Fitting an antibody to an acidic helical surface

How can a protein grip a surface where acidic side chains crowd around exposed tyrosines? Carboxylates give up their water reluctantly and need polar partners in return, while aromatic rings offer faces to pack against. This is the problem posed by our target, an ArnR1-like winged helix-turn-helix domain-containing protein from the Asgard group.

Target sequence: MLEKEKVIIDVLDIFVSARRGLAFSDIMFQLNDIYQSRGAMMEKSLLEDIMNDLTMQGHLNKFKVGTVDTWKITEEGEDYFYSM

Starting antibody Fv: VH: EVQLQESGPSLVKPSQTLSLTCSVTGDSITNNAWSWIRKFPGNKLEYMGYINSFGSTRYHPSLKSRISITRDTSKNQYYLQLNSVTTEDTATYYCARFIYKYWGQGTSVTVSS VL: DIVLTQSPATLSVTPGDSVSLSCRASQSVRDLLHWYQQKSHESPRLLIKYADRLLSGIPSRFSGSGSGTDFTLSINSVETEDFGMYFCQQIINGLSTFGGGTKLEIK

Modelled complex:
Amino acid sequence: MLEKEKVIIDVLDIFVSARRGLAFSDIMFQLNDIYQSRGAMMEKSLLEDIMNDLTMQGHLNKFKVGTVDTWKITEEGEDYFYSM
Amino acid sequence: EVQLQESGPSLVKPSQTLSLTCSVTGDSITNNAWSWIRKFPGNKLEYMGYINSFGSTRYHPSLKSRISITRDTSKNQYYLQLNSVTTEDTATYYCARFIYKYWGQGTSVTVSS
Amino acid sequence: DIVLTQSPATLSVTPGDSVSLSCRASQSVRDLLHWYQQKSHESPRLLIKYADRLLSGIPSRFSGSGSGTDFTLSINSVETEDFGMYFCQQIINGLSTFGGGTKLEIK
């Protein structure tokens, strides 16, 4: 089973590396790519929890591109990533 | 806005334990990592350690045998304990949020008989 | 442990001079290096994060450069409020250290 703390680090790494807005499906795709190579599977509900928590904490900014929910790293989120 | 405030004794005797509290407002201590930093006479800064959002700690190796950083999430406070102090631990102690944009005002601690 | 060496230890200048402060790391810290100012009786003030990112509210006369092991803080046309201590800090691998500081003082 994936530990929440480890998944949060990987989520933040993806956003810091991308430096652009990403949709939920973009994050899910990249995490599945990472975890398939480790013999694990990313659970959608866990990622939803993490994205919501990071947004409420001010580490991600959620907005829409058209009708699509999109997230981008904030300055505080980048700093938070380097604190972990 | 995020605010940090140090509190604790200003005078501690050698061989005792220094205990300090950082009270945090404007943010939850479970949302970020929180550090203790000290400034010696002579303007030298030393990073002591941190507690992260999950309660895990990391300490500077020079202090590892005698430092403890803990927290109480219900009070939104985190704490420094430094055991077996000597006069060389005389310093101004700061709490700070990582990245160190937000600092407490500092508390001066003298270790003296 | 990563050692940060700041030079010079003291820099005496007249307001209006432009100066550069050096921070050298004992091994690469990538761009994970920050610069602070500390005036007498005040808490440290973050000026620049990640080597070259000026914080909002910091005057544009401050700038940072470098990566890896060699870093510079530059102040164009020093003003009287700029006198004080300047520290660099690295944050690579979760183990943080500060440099020994440069004192910027009036000539």

All structures and binding effects here are computational predictions, with no experimental measurements behind them. Numbering is sequential along each chain, not by an antibody scheme. Binder residues carry VH or VL; all others are the target's. Each mutant is made from, and compared with, the best design so far, called the working design.

1. Q: Does the VH S53G + VL L32M + VL Y50R + VL I91F mutant lose affinity for the target? A: Yes, a large loss is predicted. In the working design, VH Ser53 hydrogen-bonds to Tyr80, VL Tyr50 hydrogen-bonds to Asp79, and VL Leu32 and VL Tyr50 pack against Tyr82, which VL Ile91 grazes. The mutant has no reliable pose, and no single substitution can be blamed.

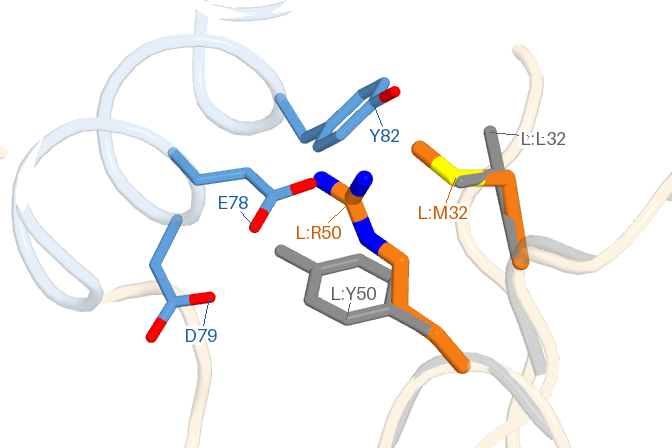
VL Y50R and VL L32M laid onto the earlier pose near Glu78, Asp79 and Tyr82, with old side chains gray, new ones orange and target residues blue. These views use one predicted model apiece and draw its polar contacts as dashes; the text counts only contacts that most of the models share.

2. Q: Does VL L32I weaken the interaction with the target? A: Yes, it is predicted to weaken it. Both isomers pack against Tyr82, and VL Lys49 even gains packing on Glu75, so the contacts leave the loss unexplained. Isoleucine, which branches nearer the backbone, may fit the ring less comfortably.

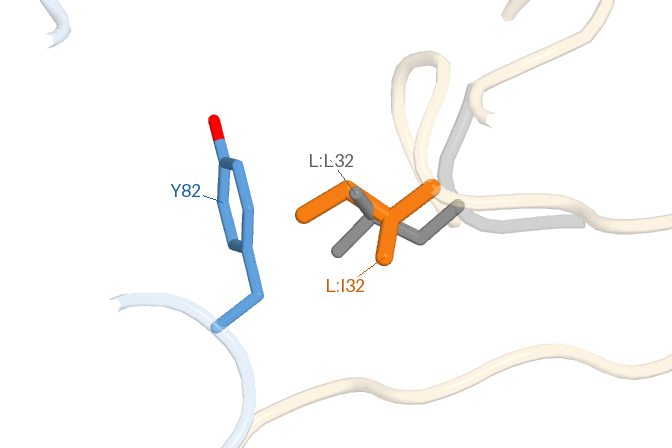
VL L32I beside Tyr82.

3. Q: Would swapping the working design for VH N31Y + VH Y50D + VH S53Y + VL R30E improve our hit? A: No, a predicted setback. VH Asn31, which packs on Gln57 and bonds through its backbone to His59, becomes bulkier, as does VH Ser53 at Tyr80. The other two positions only brush Ser83 and Tyr82, and both turn acidic. Crowding or repulsion could be responsible, but the mutant's placement is too uncertain to tell.

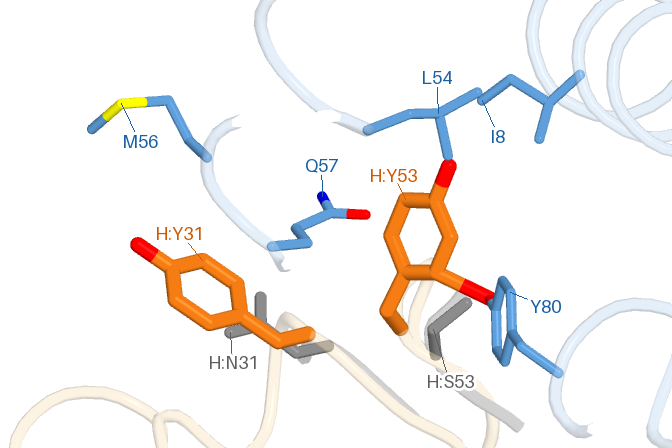
VH N31Y and VH S53Y with the target's Ile8, Leu54, Met56, Gln57 and Tyr80.

4. Q: Does binding get worse or better with VL D31R? A: Most likely neither, by prediction. Positive charge might seem suited to an acidic target, but neither side chain makes a lasting contact with it. The starting Fv remains the working design.

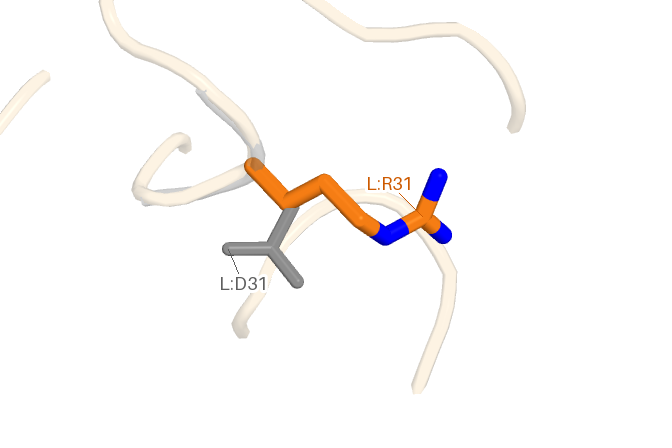
VL D31R, with no target residue close enough to draw.

5. Q: Can you tell whether VH F98D damages the interface? A: Yes, predicted binding suffers greatly. VH Phe98, in CDR-H3, lies against Tyr82 and Ser83, and with aspartate no dependable pose emerges. This design apparently relies on the ring's packing.

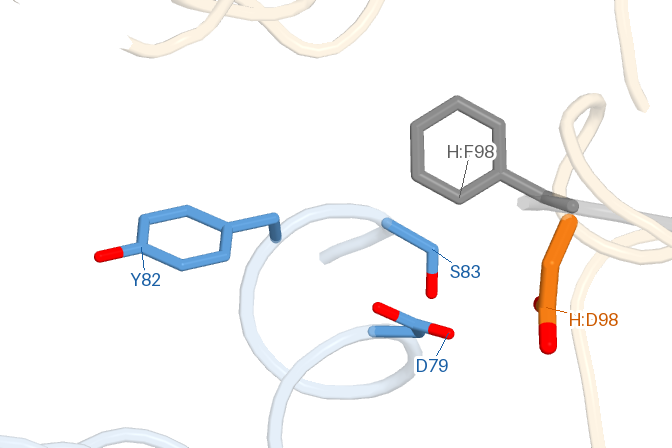
VH F98D laid onto the earlier pose near Asp79, Tyr82 and Ser83.

6. Q: Does the VL Y50W mutant lose affinity? A: Yes, affinity is predicted to fall. VL Tyr50, in CDR-L2, both hydrogen-bonds to Asp79 and packs on Tyr82. Tryptophan is aromatic too, but larger and without the hydroxyl, so it may be unable to do both jobs. Its own placement is uncertain.

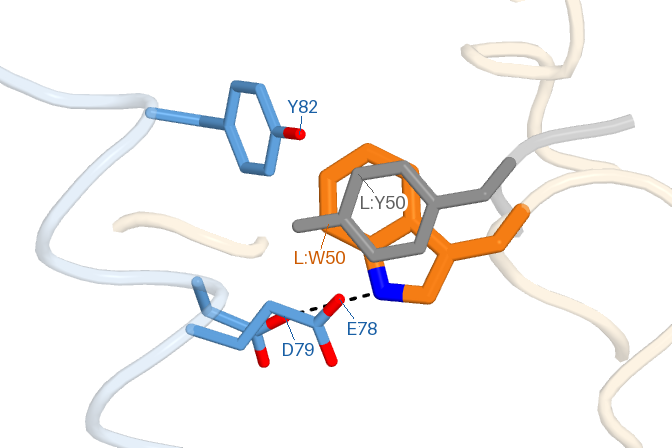
VL Y50W near Glu78, Asp79 and Tyr82.

7. Q: Does VH Y50V + VL L55E + VL I91N + VL G94R weaken the interaction? A: No, the modelled interaction tightens, and this becomes the working design. Where glycine made no steady contact, VL Arg94 in CDR-L3 hydrogen-bonds to the Phe81 backbone and packs on Tyr82 and Met84. VH Val50 gives up a faint touch on Ser83, VL Asn91 still grazes Tyr82, and VL Glu55 brings a like charge near Glu75. Elsewhere, VH Arg58 bonds to the Met84 backbone and VL Tyr50 packs on Glu78. The new arginine is a plausible contributor, but the gain belongs to the set.

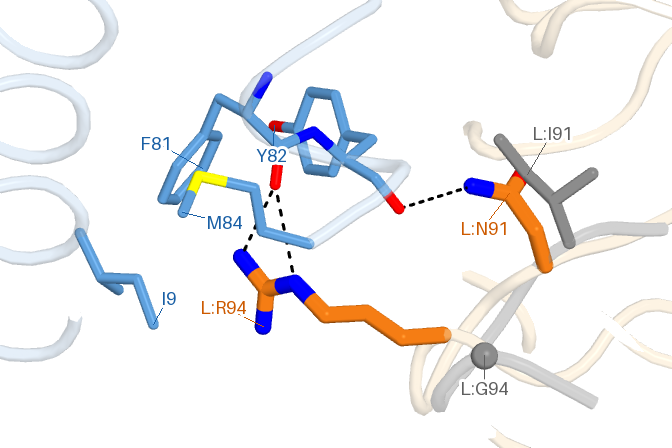
VL G94R and VL I91N with Ile9, Phe81, Tyr82 and Met84.

8. Q: Would swapping the working design for VH F54L improve our hit? A: Yes, a predicted improvement, and it is carried forward. Leucine keeps the packing on Glu5 and Ile8 but leaves Met84. VH Ala33 now packs on Tyr80, the VH Ser53 backbone bonds to that tyrosine, and VL Arg30 bonds to Tyr82. A smaller side chain may let CDR-H2 settle closer.

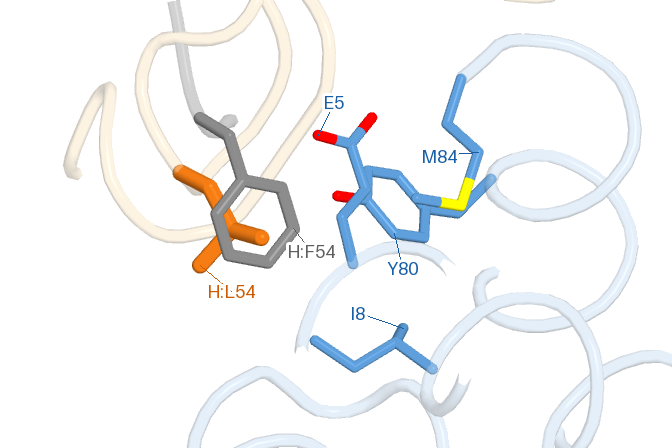
VH F54L with Glu5, Ile8, Tyr80 and Met84.

9. Q: Does binding get worse or better with VL Y50K? A: Much worse, the prediction says. Lysine forms salt bridges with Glu78 and Asp79 but gives up the tyrosine's packing on Tyr82, and VL Arg94 loses its bond to the Phe81 backbone. Exposed salt bridges must compete with water and seem a poor trade for the ring.

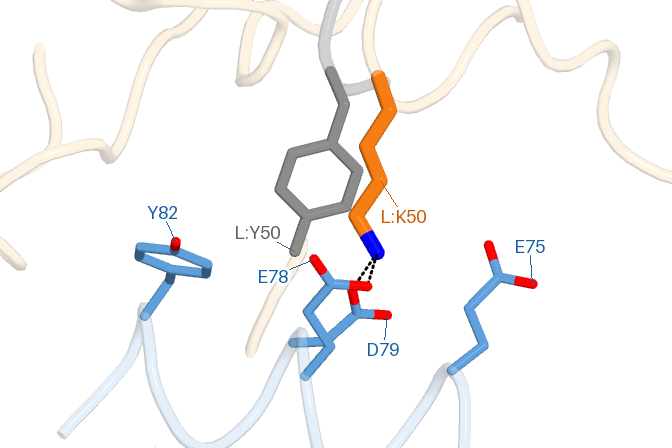
VL Y50K with Glu75, Glu78, Asp79 and Tyr82.

10. Q: Can you tell whether VH F98L damages the interface? A: Yes, computed binding suffers badly. Here the phenylalanine packs only on Ser83, whereas leucine touches Asp79, Tyr82 and Ser83. But the pose shifts: VH Ala33 moves from Tyr80 to Asp79, and VH Asn31 loses Gln57 and His59. New contacts, including VH Val50 on Ser83, apparently cannot make up for this.

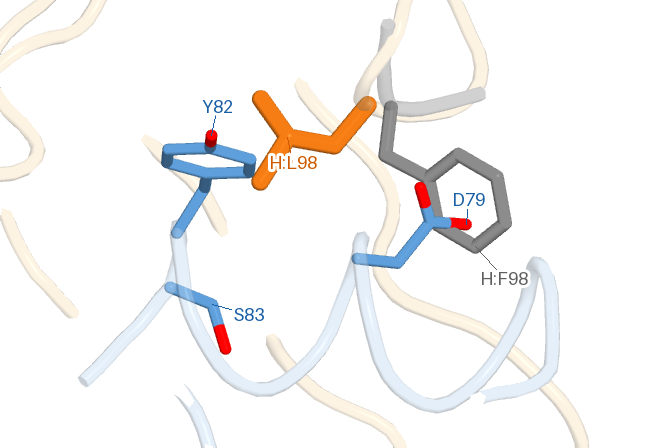
VH F98L near Asp79, Tyr82 and Ser83, with the old binder laid onto the new pose.

11. Q: Does the VH S56D mutant lose affinity? A: Yes, a loss is predicted. The serine's hydrogen bond to Glu5 gives way to one carboxylate pressed against another. Repulsion probably outweighs a new bond between VH Asn32 and His59.

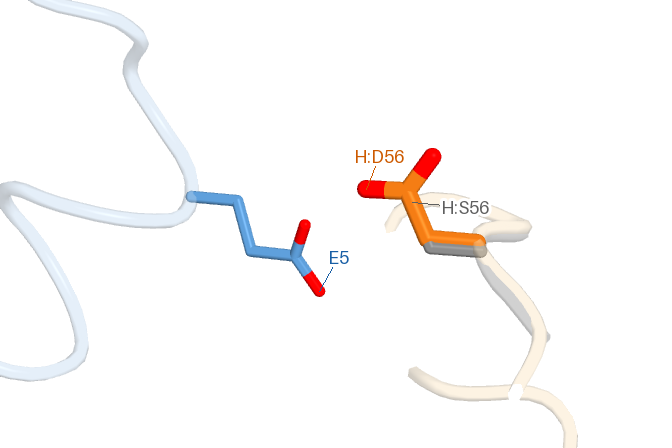
VH S56D beside Glu5.

12. Q: Does VH L54W weaken the interaction? A: Yes, it weakens in the model. Tryptophan keeps Ile8 and reaches Met84 but leaves Glu5. The VH Ile99 backbone gains a bond to Ser83, while those from VH Asn52 to Glu5 and VL Arg30 to Tyr82 disappear. As with phenylalanine, the ring may be too bulky here.

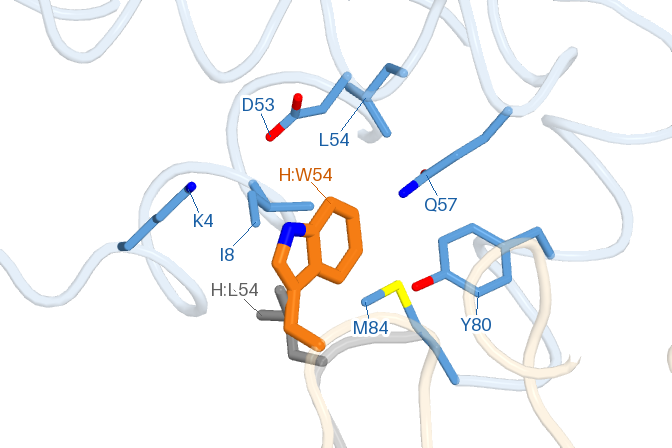
VH L54W amid target residues including Ile8, Tyr80 and Met84.

13. Q: Would swapping the working design for VH V50Y + VH L54F + VL D31R + VL R94G improve our hit? A: No, a large predicted setback. Three substitutions restore starting residues. VL Gly94 cannot hold Phe81, VH Tyr50 merely skims Met84, and VL Arg31 again finds no partner. VH Phe54 keeps Glu5 and Ile8, but VH Ala33 and the VH Ser53 backbone let go of Tyr80, and VH Ser56 of Glu5. This fits the earlier gains without showing which matters most.

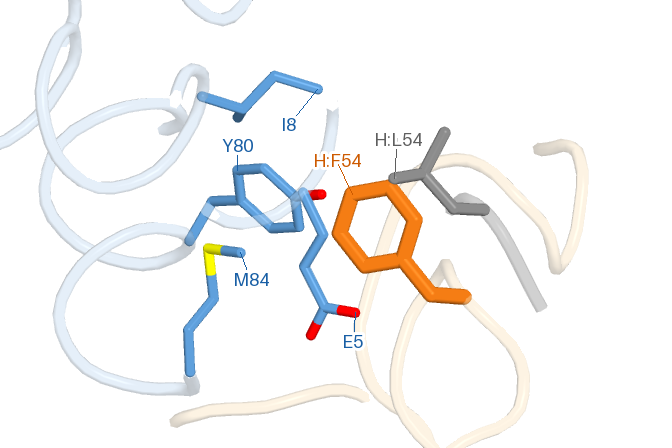
VH L54F with Glu5, Ile8, Tyr80 and Met84.

14. Q: Does binding get worse or better with VH A33Y + VH R58P + VH R97Q + VH F98Q? A: Far worse, by prediction, with no trustworthy pose. In order, these positions supplied packing on Tyr80, a bond to the Met84 backbone, a salt bridge to Glu76 and packing on Ser83. With all disturbed together, their costs cannot be separated.

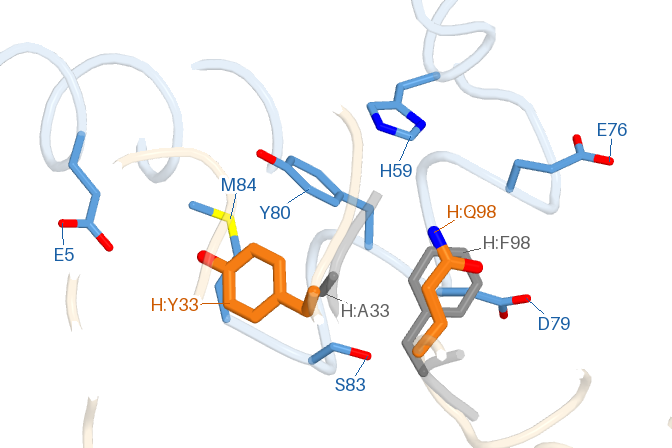
VH A33Y and VH F98Q amid target residues including Asp79, Tyr80 and Ser83.

15. Q: Can you tell whether VH F98D damages the interface of the present working design? A: No, it is predicted to benefit binding, and it is kept. VH Asp98 packs on Asp79 instead of Ser83. The VH Ile99 backbone bonds to Ser83, VH Asn32 bonds to His59, and VL Lys49 adds packing on Asp79. The same substitution fares badly in mutant 5, so context matters. Perhaps the contacts acquired since then make the ring dispensable, though they do not explain why an acid beside Asp79 does better than leucine.

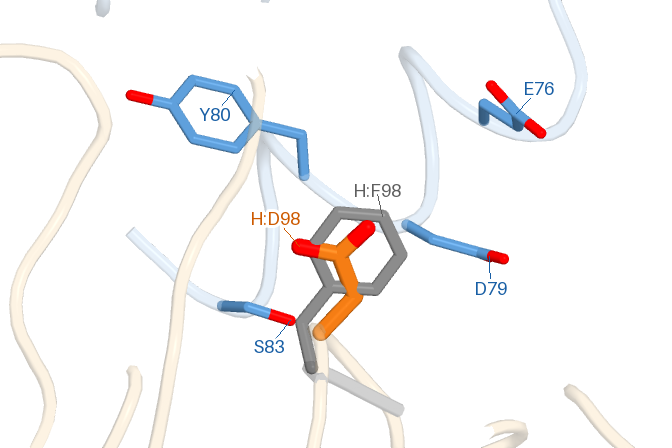
VH F98D with Glu76, Asp79, Tyr80 and Ser83.

16. Q: Does the VH N31F + VH D98E + VH I99L + VL R94K mutant lose affinity? A: Yes, the predicted loss is large. VH Phe31 keeps the old contacts and adds Met56, while VH Glu98 moves from Asp79 to Ser83. VH Leu99 lacks the backbone bond to Ser83, and VL Lys94 retains its bond to Phe81 but no packing on Phe81, Tyr82 or Met84. Bonds from VH Thr30 to Gln57 and VL Asn91 to Tyr82 also go. Conservative-looking changes may add up, though none is isolated here.

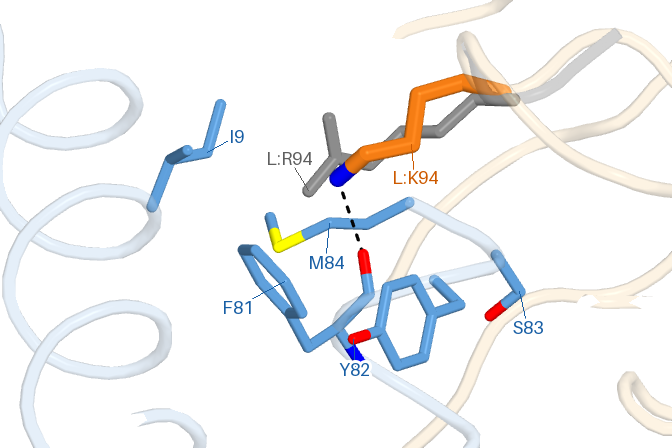
VL R94K with Ile9, Phe81, Tyr82, Ser83 and Met84.

17. Q: Does VL Y50N weaken the interaction? A: Yes, it is predicted to weaken it greatly. Asparagine only grazes Glu78, losing the bond to Asp79 and the packing on Tyr82; VH Thr30 and VL Asn91 again lose their bonds. It is polar but probably too short to stand in for tyrosine.

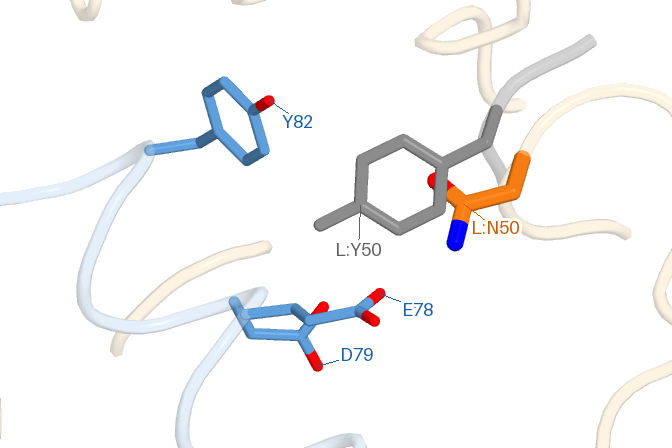
VL Y50N near Glu78, Asp79 and Tyr82.

The best design overall is mutant 15, carrying VH Y50V + VH F54L + VH F98D + VL L55E + VL I91N + VL G94R. Its interface is confidently modelled, and its predicted binding is far better than at the start.

Final design: VH: EVQLQESGPSLVKPSQTLSLTCSVTGDSITNNAWSWIRKFPGNKLEYMGVINSLGSTRYHPSLKSRISITRDTSKNQYYLQLNSVTTEDTATYYCARDIYKYWGQGTSVTVSS VL: DIVLTQSPATLSVTPGDSVSLSCRASQSVRDLLHWYQQKSHESPRLLIKYADRLESGIPSRFSGSGSGTDFTLSINSVETEDFGMYFCQQNINRLSTFGGGTKLEIK

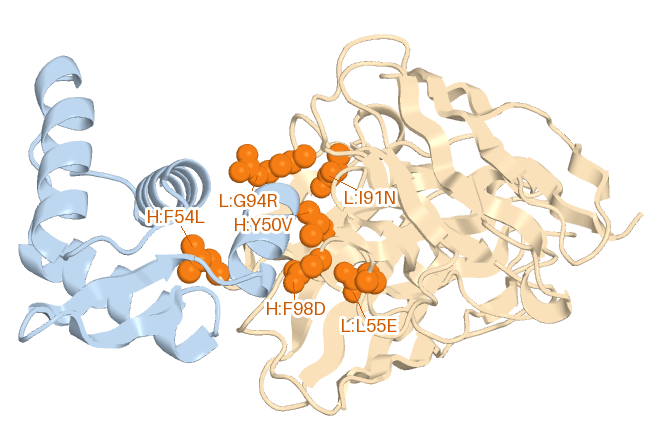
The final complex, target pale blue and binder pale orange, with side chains that differ from the start as orange spheres.

What does this target want? The predictions favor close packing and hydrogen bonding along the stretch from Glu75 to Met84. The clearest preference is for VL Tyr50, whose ring and hydroxyl serve Glu78, Asp79 and Tyr82, with VL Leu32 alongside. VL Lys49, VL Arg53 and VH Arg97 pair with the acids, while VL Arg94 and VH Arg58 reach the backbone near the target's C-terminus, though none of these is tested alone.

Elsewhere the models favor modest side chains: VH Ala33 and VH Ser53 at Tyr80, aliphatic VH Leu54 at Ile8, and a neutral hydrogen-bond donor, VH Ser56, at Glu5. VH Thr30, VH Asn31 and VH Asn32 hold Gln57 and His59. VH Asp98 is favored only with the earlier gains in place. The predictions argue against an aromatic ring at VH 54, an acid at VH 56, leucine at VH 98, isoleucine at VL 32, and giving up VL Tyr50, even for new salt bridges.